# Changing a minibinder against a bacterial DUF5615 protein

The binder covered a mixed surface on a bacterial DUF5615 domain-containing protein: a helix with exposed nonpolar side chains between arginines, a neighbouring strand, and polar loops around the rim.

Target sequence: MDKVKIYTDEDLAIAISRALRLRGFKAYTTIEQGRSNSSDEEQIEYATSIGAVLLTHNVQDFPRIHYEFMRRGEHHCGIIIAKQVSVGEIVRSFLHLASTLSAEDMEDRLEYLSNW

Starting binder: QLKEILKKLTPEQREQGKQNFSDMSRYFSRERRKNKGGASPEIVAEYDAVAEIFFALIDVEEELEQQ

Folding the sequences together gives this model.
């Protein structure tokens, strides 16, 4: 079973991706990929192209895009919505999620870190 | 109307509502893949109804955070 791979939008603290990398996860950031000017739809399309789950603070736009993808018959590798809580809390909840869900489990899935 | 009802829910009840959308999204995705013609009209209607409640929940939570 493959571990989730993570793509973060530009609003997430860099410390989150650094902490996940220290824990052995492949983590990519929007800035490192040169995509800071991409639309939200382009961001999820890119994350999907590299097989990554999108991790975002954007509680409004990405759930709407998720719904539209499902209705249009499109696919993504997963979306995780995180509130703006501490880096430690986000990392802890993510590790719990990733210990339970594989990359395959996350396909077309919308998850809230507050549930983990 | 709907939003006013949702504002009266506990935080735990609103989280359950978001989980319901997540669960229904997974179910919808599986039904869509299982059938070449996509999910049945009944499943589509159910998913759309659950989504409408979910987006009202998101709006309510945004409003509450602004207060």
């Amino acid at each position: 079973m493959d571990k989730v791979k993570i793509y973060t939008d530009e609003d997430l603290a860099i410390a989150i991706s650094r902490a996940l990398r220290l824990r052995g996860f492949k983590a990519y950031t929007t800035i490192e990929q040169g995509r800071s000017n991409s639309s939200d739809e382009e961001q999820i399309e890119y994350a999907t192209s590299i097989g990554a789950v999108l991790l975002t603070h954007n509680v409004q736009d990405f759930p709407r895009i998720h719904y539209e993808f499902m209705r249009r018959g499109e696919h993504h590798c997963g979306i995780i919505i995180a509130k703006q809580v501490s880096v430690g809390e986000i990392v802890r909840s993510f590790l719990h999620l990733a210990s339970t869900l594989s990359a395959e489990d996350m396909e077309d899935r919308l998850e809230y870190l507050s549930n983990w | 109307q709907l939003k006013e009802i949702l504002k009266k829910l506990t935080p735990e009840q609103r989280e359950q509502g978001k989980q319901n959308f997540s669960d229904m999204s997974r179910y919808f995705s599986r039904e869509r893949r299982k059938n070449k013609g996509g999910a049945s009209p009944e499943i589509v209607a159910e998913y759309d109804a659950v989504a409408e409640i979910f987006f009202a929940l998101i709006d309510v939570e945004e409003e509450l955070e602004q207060q």

All structures and binding effects here were predicted rather than measured, and may be mistaken.

The binder's second helix reached across the target's strand and helix, while its third lay mainly against that helix. Residues below belong to the binder unless assigned to the target.

## Step 1: arginine 32 to histidine, phenylalanine 55 to aspartate, aspartate 59 to tyrosine

Arg32, in the second helix, formed a salt bridge with target Asp108. In the third, Phe55 rested on target Pro63, Arg64 and Tyr67, and Asp59 grazed target Gln60. The modelled interaction got much weaker, and no reliable pose emerged. Putting a charge on a nonpolar patch was a plausible cause, though no change was isolated.

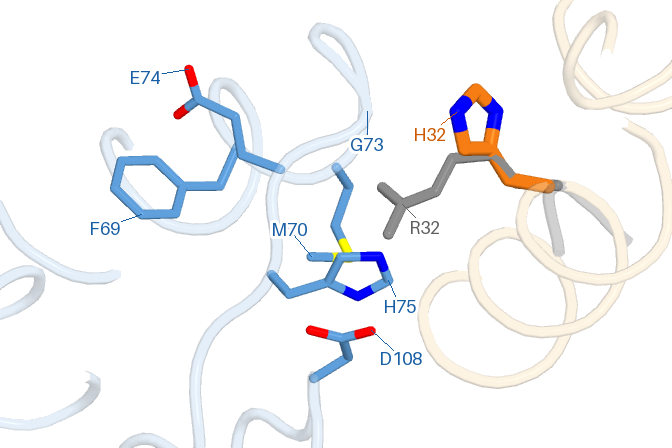
Arginine 32 to histidine, overlaid on the earlier pose near target His75 and Asp108, with the old side chain gray, the new orange and the target blue. The close-ups each come from a single predicted structure, whose polar contacts are dashed; the text counts only contacts that most of the models share.

## Step 2: tyrosine 47 to threonine, phenylalanine 55 to tyrosine

Both third-helix rings lay against target Tyr67, with Tyr47 also covering target Met70. This variant was predicted to bind far more weakly. Thr47 hardly reached the target, Tyr55 hydrogen-bonded to target Glu68, and the binder shifted, losing the packing of Phe21. Threonine was probably too short to replace the ring, although the hydroxyl at 55 may have contributed.

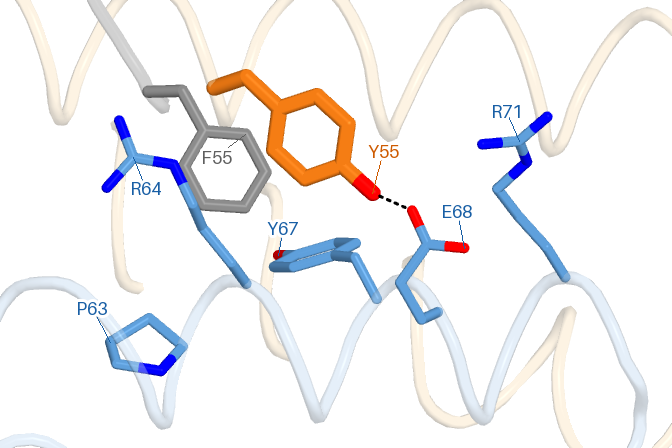
Phenylalanine 55 to tyrosine beside target Arg64, Tyr67 and Glu68.

## Step 3: tyrosine 47 to methionine, glutamate 62 to histidine

Tyr47 spanned target Tyr67 and Met70, while Glu62, late in the third helix, brushed target Gln60. Predicted binding weakened sharply. His62 leaned on target Gln60, but Met47 held only target Tyr67, suggesting that a flexible chain covered this patch less well than a flat ring.

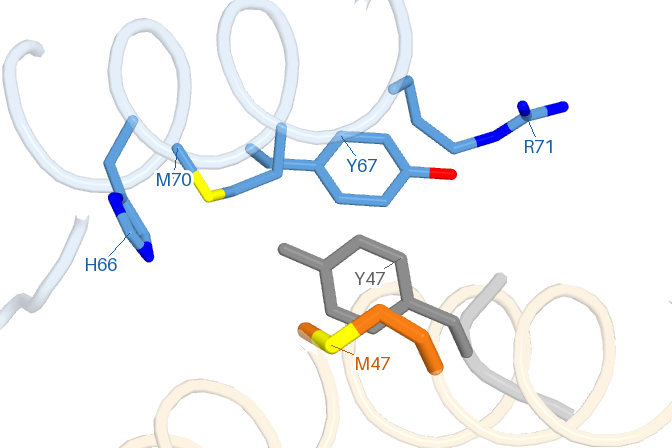
Tyrosine 47 to methionine near target Tyr67 and Met70.

## Step 4: arginine 26 to proline, alanine 51 to phenylalanine

Arg26 lay along target Arg109 despite their like charges, and Ala51 sat against target Tyr67. The pair made the modelled interaction much weaker. Pro26 still met target Arg109 and Phe51 reached target His66 and Tyr67, but Phe21 and Phe28 lost some packing. Proline may have strained the second helix, or the bulky ring crowded its neighbours.

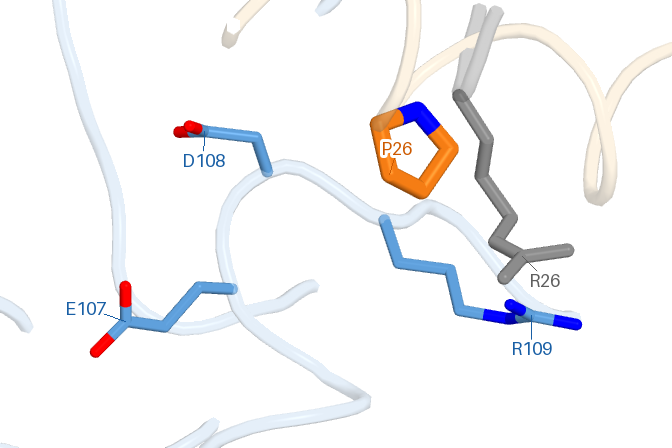
Arginine 26 to proline beside target Asp108 and Arg109.

## Step 5: alanine 39 to proline, isoleucine 58 to glycine

Ala39 occupied a loop with no lasting target contact, and Ile58, in the third helix, touched target Gln60. Predicted binding was about the same, so the starting design remained the running best. Gly58 only skimmed that glutamine and some second-helix contacts slipped, which suggested that the isoleucine was dispensable.

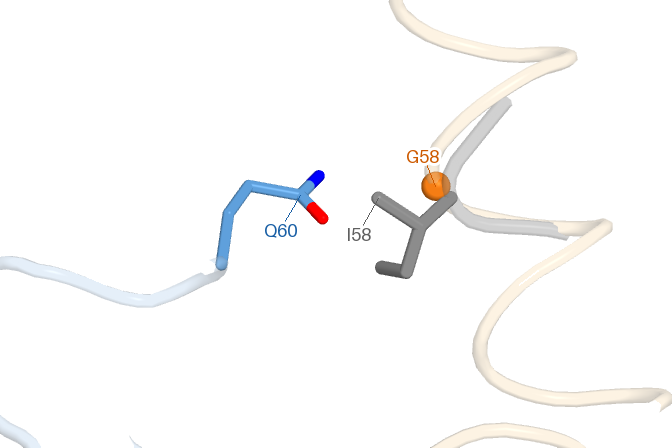
Isoleucine 58 to glycine near target Gln60, with the old binder overlaid on the new pose.

## Step 6: phenylalanine 28 to tyrosine, phenylalanine 54 to isoleucine

Phe28, in the second helix, covered target Met70 and Arg71, and Phe54, in the third, met target Pro63 and Tyr112. The modelled interaction got stronger, and this became the running best. Tyr28 kept the ring's contacts, while Ile54 only grazed target Tyr112. Phe21 and Ile58 now reached target Pro63, and Glu15 paired with target Lys83. Less bulk at 54 perhaps let the helices settle, but either change could have been responsible.

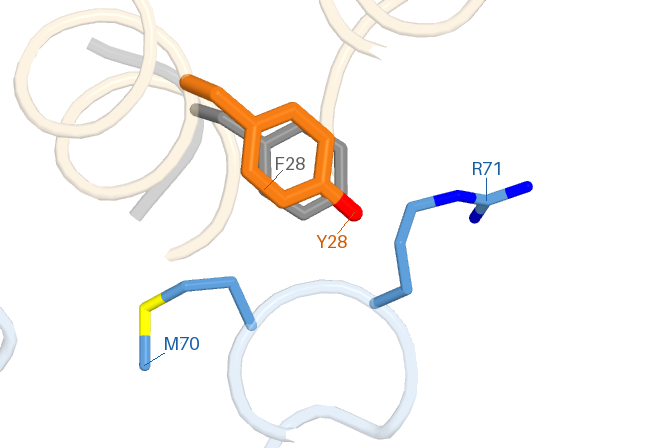
Phenylalanine 28 to tyrosine beside target Met70 and Arg71.

## Step 7: arginine 26 to alanine, aspartate 48 to histidine

Arg26 now had a salt bridge to target Glu111. Asp48, in the third helix, had one to target Arg71 and hydrogen-bonded to target Tyr67. The variant was predicted to bind more weakly. His48 kept the hydrogen bond and Ala26 touched target Arg109, but both bridges were gone. Losing the acid beside the target's arginine-rich helix was probably the greater cost.

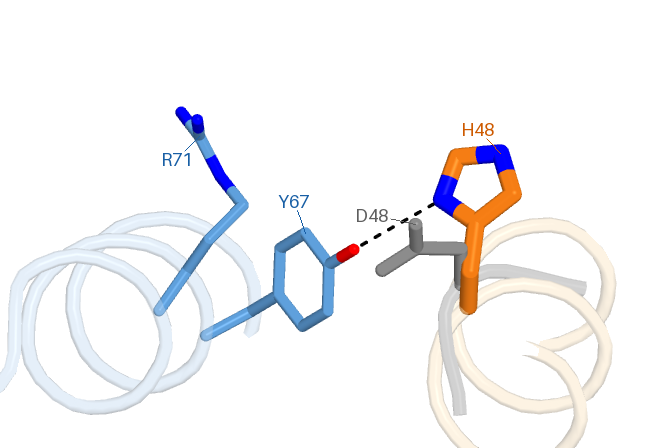
Aspartate 48 to histidine near target Tyr67 and Arg71.

## Step 8: glutamine 19 to histidine, valine 44 to leucine, phenylalanine 55 to alanine

Gln19 and Val44 made glancing contacts with target Asn115 and Arg71 respectively, whereas Phe55 covered target Pro63, Arg64 and Tyr67. Computed binding was far weaker, and the binder could not be placed with confidence. Stripping the large nonpolar side chain from 55 seemed the likeliest cause.

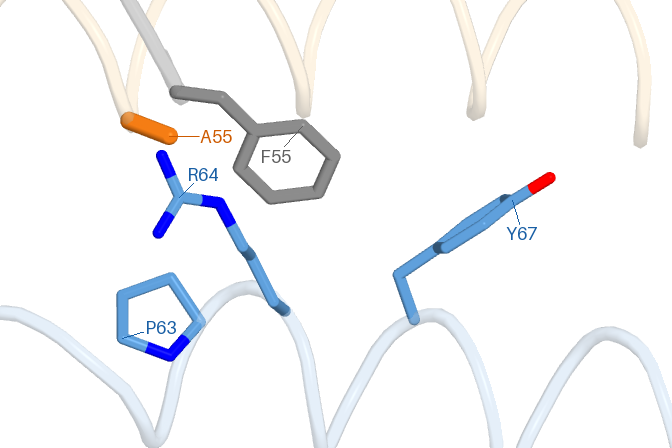
Phenylalanine 55 to alanine beside target Pro63, Arg64 and Tyr67.

## Step 9: tyrosine 47 to phenylalanine, phenylalanine 55 to leucine

Tyr47 lay across target Tyr67, Met70 and Arg71, with Phe55 on the adjoining patch around target Pro63. The modelled interaction hardly changed, and neither change was kept. Phe47 preserved the packing, so the hydroxyl looked unnecessary. Leu55 held only target Arg64, yet a sizeable nonpolar group apparently sufficed.

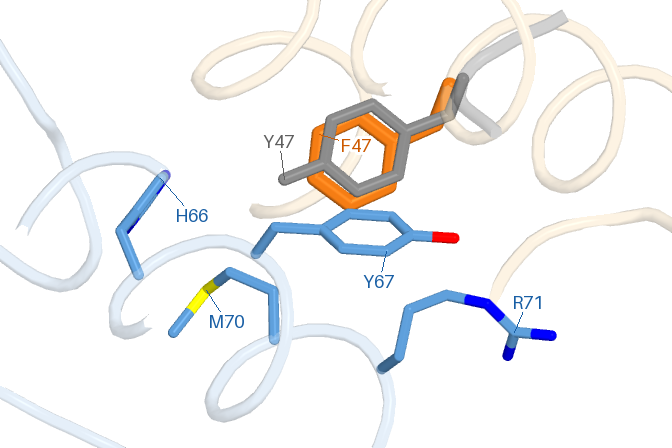
Tyrosine 47 to phenylalanine near target Tyr67, Met70 and Arg71.

## Step 10: glutamate 15 to asparagine, tyrosine 47 to phenylalanine, isoleucine 58 to glycine

Glu15, early in the second helix, engaged target Lys83 and Ser114. Tyr47 covered its patch on the target helix, and Ile58 met target Gln60 and Pro63. This design was predicted to bind more tightly and became the running best.

Asn15 lost the salt bridge but kept the hydrogen bond to target Ser114, adding a backbone hydrogen bond with target Asn115. Phe47 packed as before, and Gly58 made little contact. Elsewhere, Tyr28 and Asp59 gained hydrogen bonds to target Arg71 and Gln60 respectively, and Ile54 settled onto target Tyr112. The changes at 47 and 58 had each appeared in neutral variants, which pointed to Asn15 or to the combination.

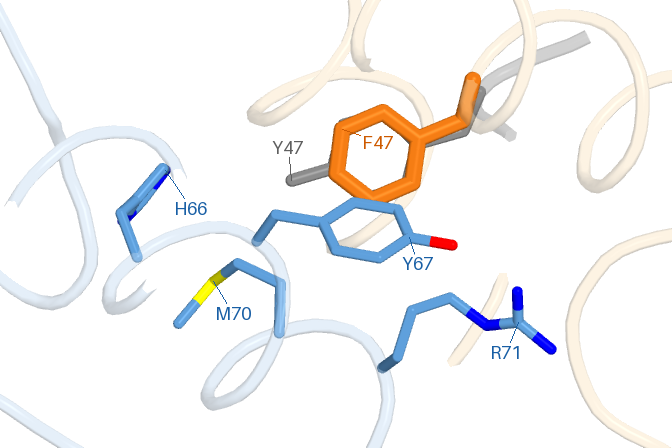
Tyrosine 47 to phenylalanine among target His66, Tyr67, Met70 and Arg71.

## Step 11: lysine 18 to methionine, leucine 64 to isoleucine

Lys18, in the second helix, rested on target Tyr112 near the like charge of target Lys83, and Leu64 had no lasting contact. Predicted binding held level, leaving the running best in place. Met18 packed against both target residues, but removing the apparent repulsion brought no evident benefit.

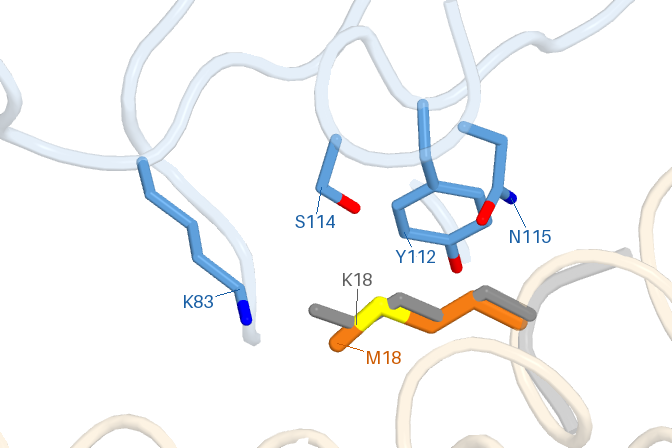
Lysine 18 to methionine beside target Lys83 and Tyr112.

## Step 12: lysine 18 to methionine, serine 22 to threonine

Lys18 lay on target Tyr112, and Ser22, a turn along, hydrogen-bonded to target Glu111 and the backbone of target Leu110. The modelled interaction was essentially unchanged, and the pair was dropped. Met18 again met target Lys83 and Tyr112. Thr22 kept only the backbone bond, suggesting that the other mattered little.

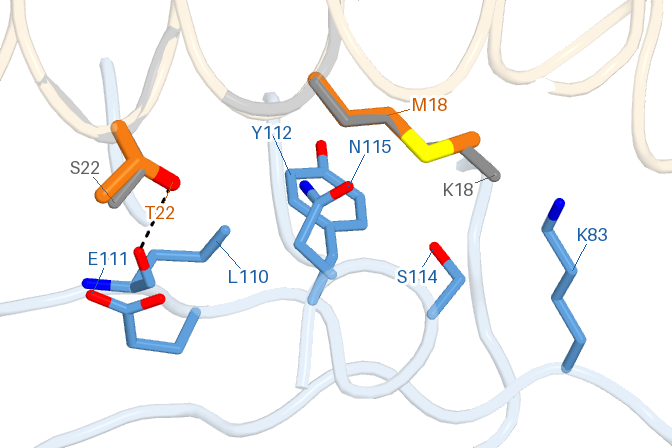
Lysine 18 to methionine and serine 22 to threonine near target Leu110 and Tyr112.

## Step 13: lysine 18 to methionine, serine 22 to threonine, valine 44 to threonine

Lys18 and Ser22 faced the target strand, while Val44, in the third helix, brushed target Arg71. Computed binding stayed about the same, and nothing was carried forward. Met18 and Thr22 behaved as before, and Thr44 was probably too peripheral for its polarity to count.

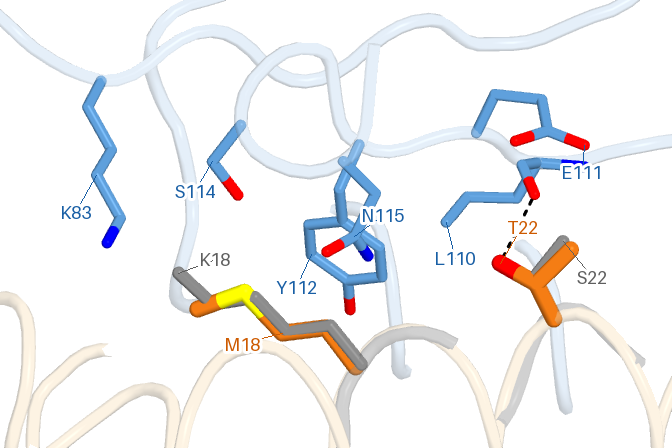
Lysine 18 to methionine and serine 22 to threonine beside target Lys83 and Glu111.

## Step 14: serine 22 to threonine, methionine 24 to alanine

Ser22 bonded to the target strand, whereas nearby Met24 had no persistent target partner. The variant was predicted to bind about as well as the running best, which stood. Thr22 held the backbone of target Leu110, and Ala24 stayed off the interface. Tyr28 lost its hydrogen bond to target Arg71 at no apparent cost.

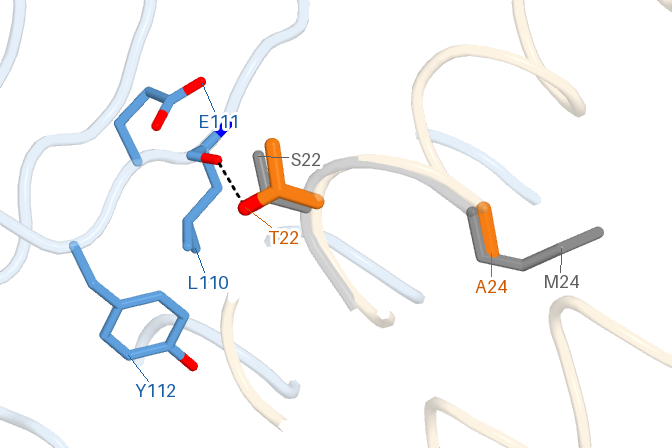
Serine 22 to threonine and methionine 24 to alanine, with target Leu110 and Glu111.

## Step 15: serine 22 to threonine, arginine 26 to serine

Ser22 engaged target Leu110 and Glu111, and Arg26 flanked target Arg109. Predicted binding scarcely moved, so neither change was retained. Thr22 kept the backbone bond, while Ser26 hardly reached the target arginine. Lost packing and relieved repulsion may have cancelled.

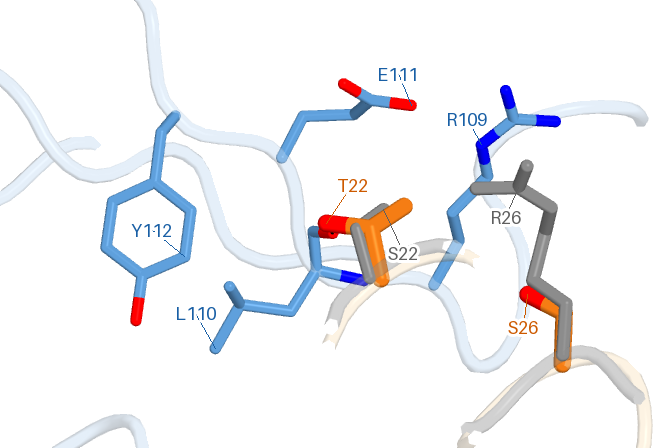
Serine 22 to threonine and arginine 26 to serine near target Arg109 and Leu110.

## Step 16: arginine 26 to serine, glutamate 62 to glutamine

Arg26 lay against target Arg109, and Glu62 against target Gln60. The modelled interaction remained comparable, and the running best stayed. Ser26 again made slight contact and Gln62 preserved the packing, so neither charge appeared essential.

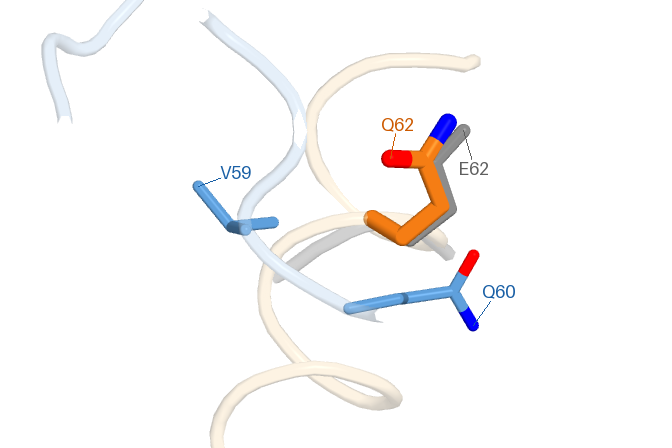
Glutamate 62 to glutamine beside target Val59 and Gln60.

## Step 17: asparagine 15 to glutamate, lysine 18 to arginine, serine 29 to proline

Asn15 bonded to target Ser114 and Asn115, Lys18 rested on target Tyr112, and Ser29 grazed target Met70. This combination was predicted to bind much more weakly. Glu15 lost the bond to target Asn115, Arg18 mimicked the lysine, and Pro29 pressed on target Met70. These modest shifts hardly explained so large a drop; proline disrupting the second helix was a reasonable suspect.

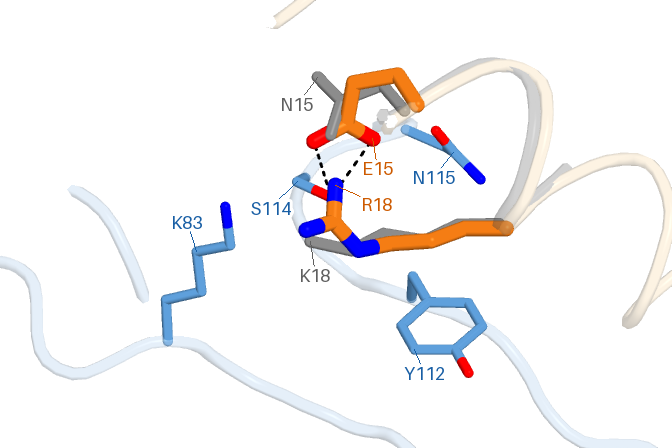
Lysine 18 to arginine and asparagine 15 to glutamate near target Tyr112 and Ser114.

## Step 18: aspartate 48 to valine, isoleucine 54 to leucine, glutamate 61 to proline

Asp48 held target Tyr67 and Arg71, Ile54 sat on target Tyr112, and Glu61 skimmed target Val59. The modelled interaction became far weaker, with no dependable pose to inspect. Valine could supply neither the hydrogen bond nor the salt bridge, and proline may have distorted the third helix, so either could have contributed.

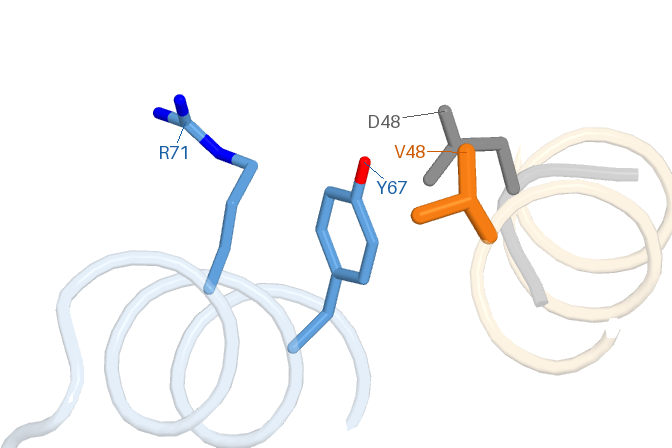
Aspartate 48 to valine beside target Tyr67 and Arg71.

## The resulting design and the target's preferences

The best design came from step 10 and was predicted to bind far more tightly than the start, with a confidently modelled interface. It carried Tyr28 and Ile54 from step 6, together with Asn15, Phe47 and Gly58.

Final binder: QLKEILKKLTPEQRNQGKQNFSDMSRYYSRERRKNKGGASPEIVAEFDAVAEIIFALGDVEEELEQQ

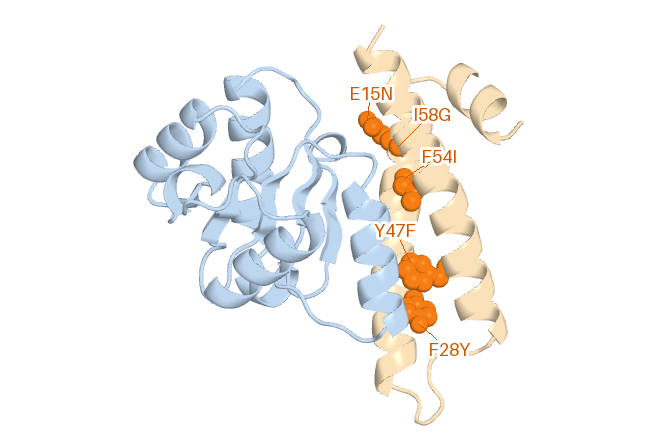
The final complex, with the target pale blue, the binder pale orange and side chains that differ from the start as orange spheres.

The predictions favored nonpolar cover on the target helix from Pro63 to Arg71. The binder supplied it with rings at 28 and 47, phenylalanine or leucine at 55, the never-varied Phe21, and probably a small residue at 51. Polar groups completed the fit: an aspartate at 48 for target Tyr67 and Arg71, serine or threonine at 22 for the strand backbone, and asparagine at 15 beside target Ser114. Arg33 and Asp59 added salt bridges to target Asp108 and Arg64 respectively.

Reduced bulk at 54 and 58 accompanied the predicted gains, while 18, 26 and 62 tolerated losing their charges. The predictions disfavored prolines within helices, loss of the ring at 47 or the acid at 48, and a tiny or charged residue at 55. Because every step combined changes, each preference remained an inference.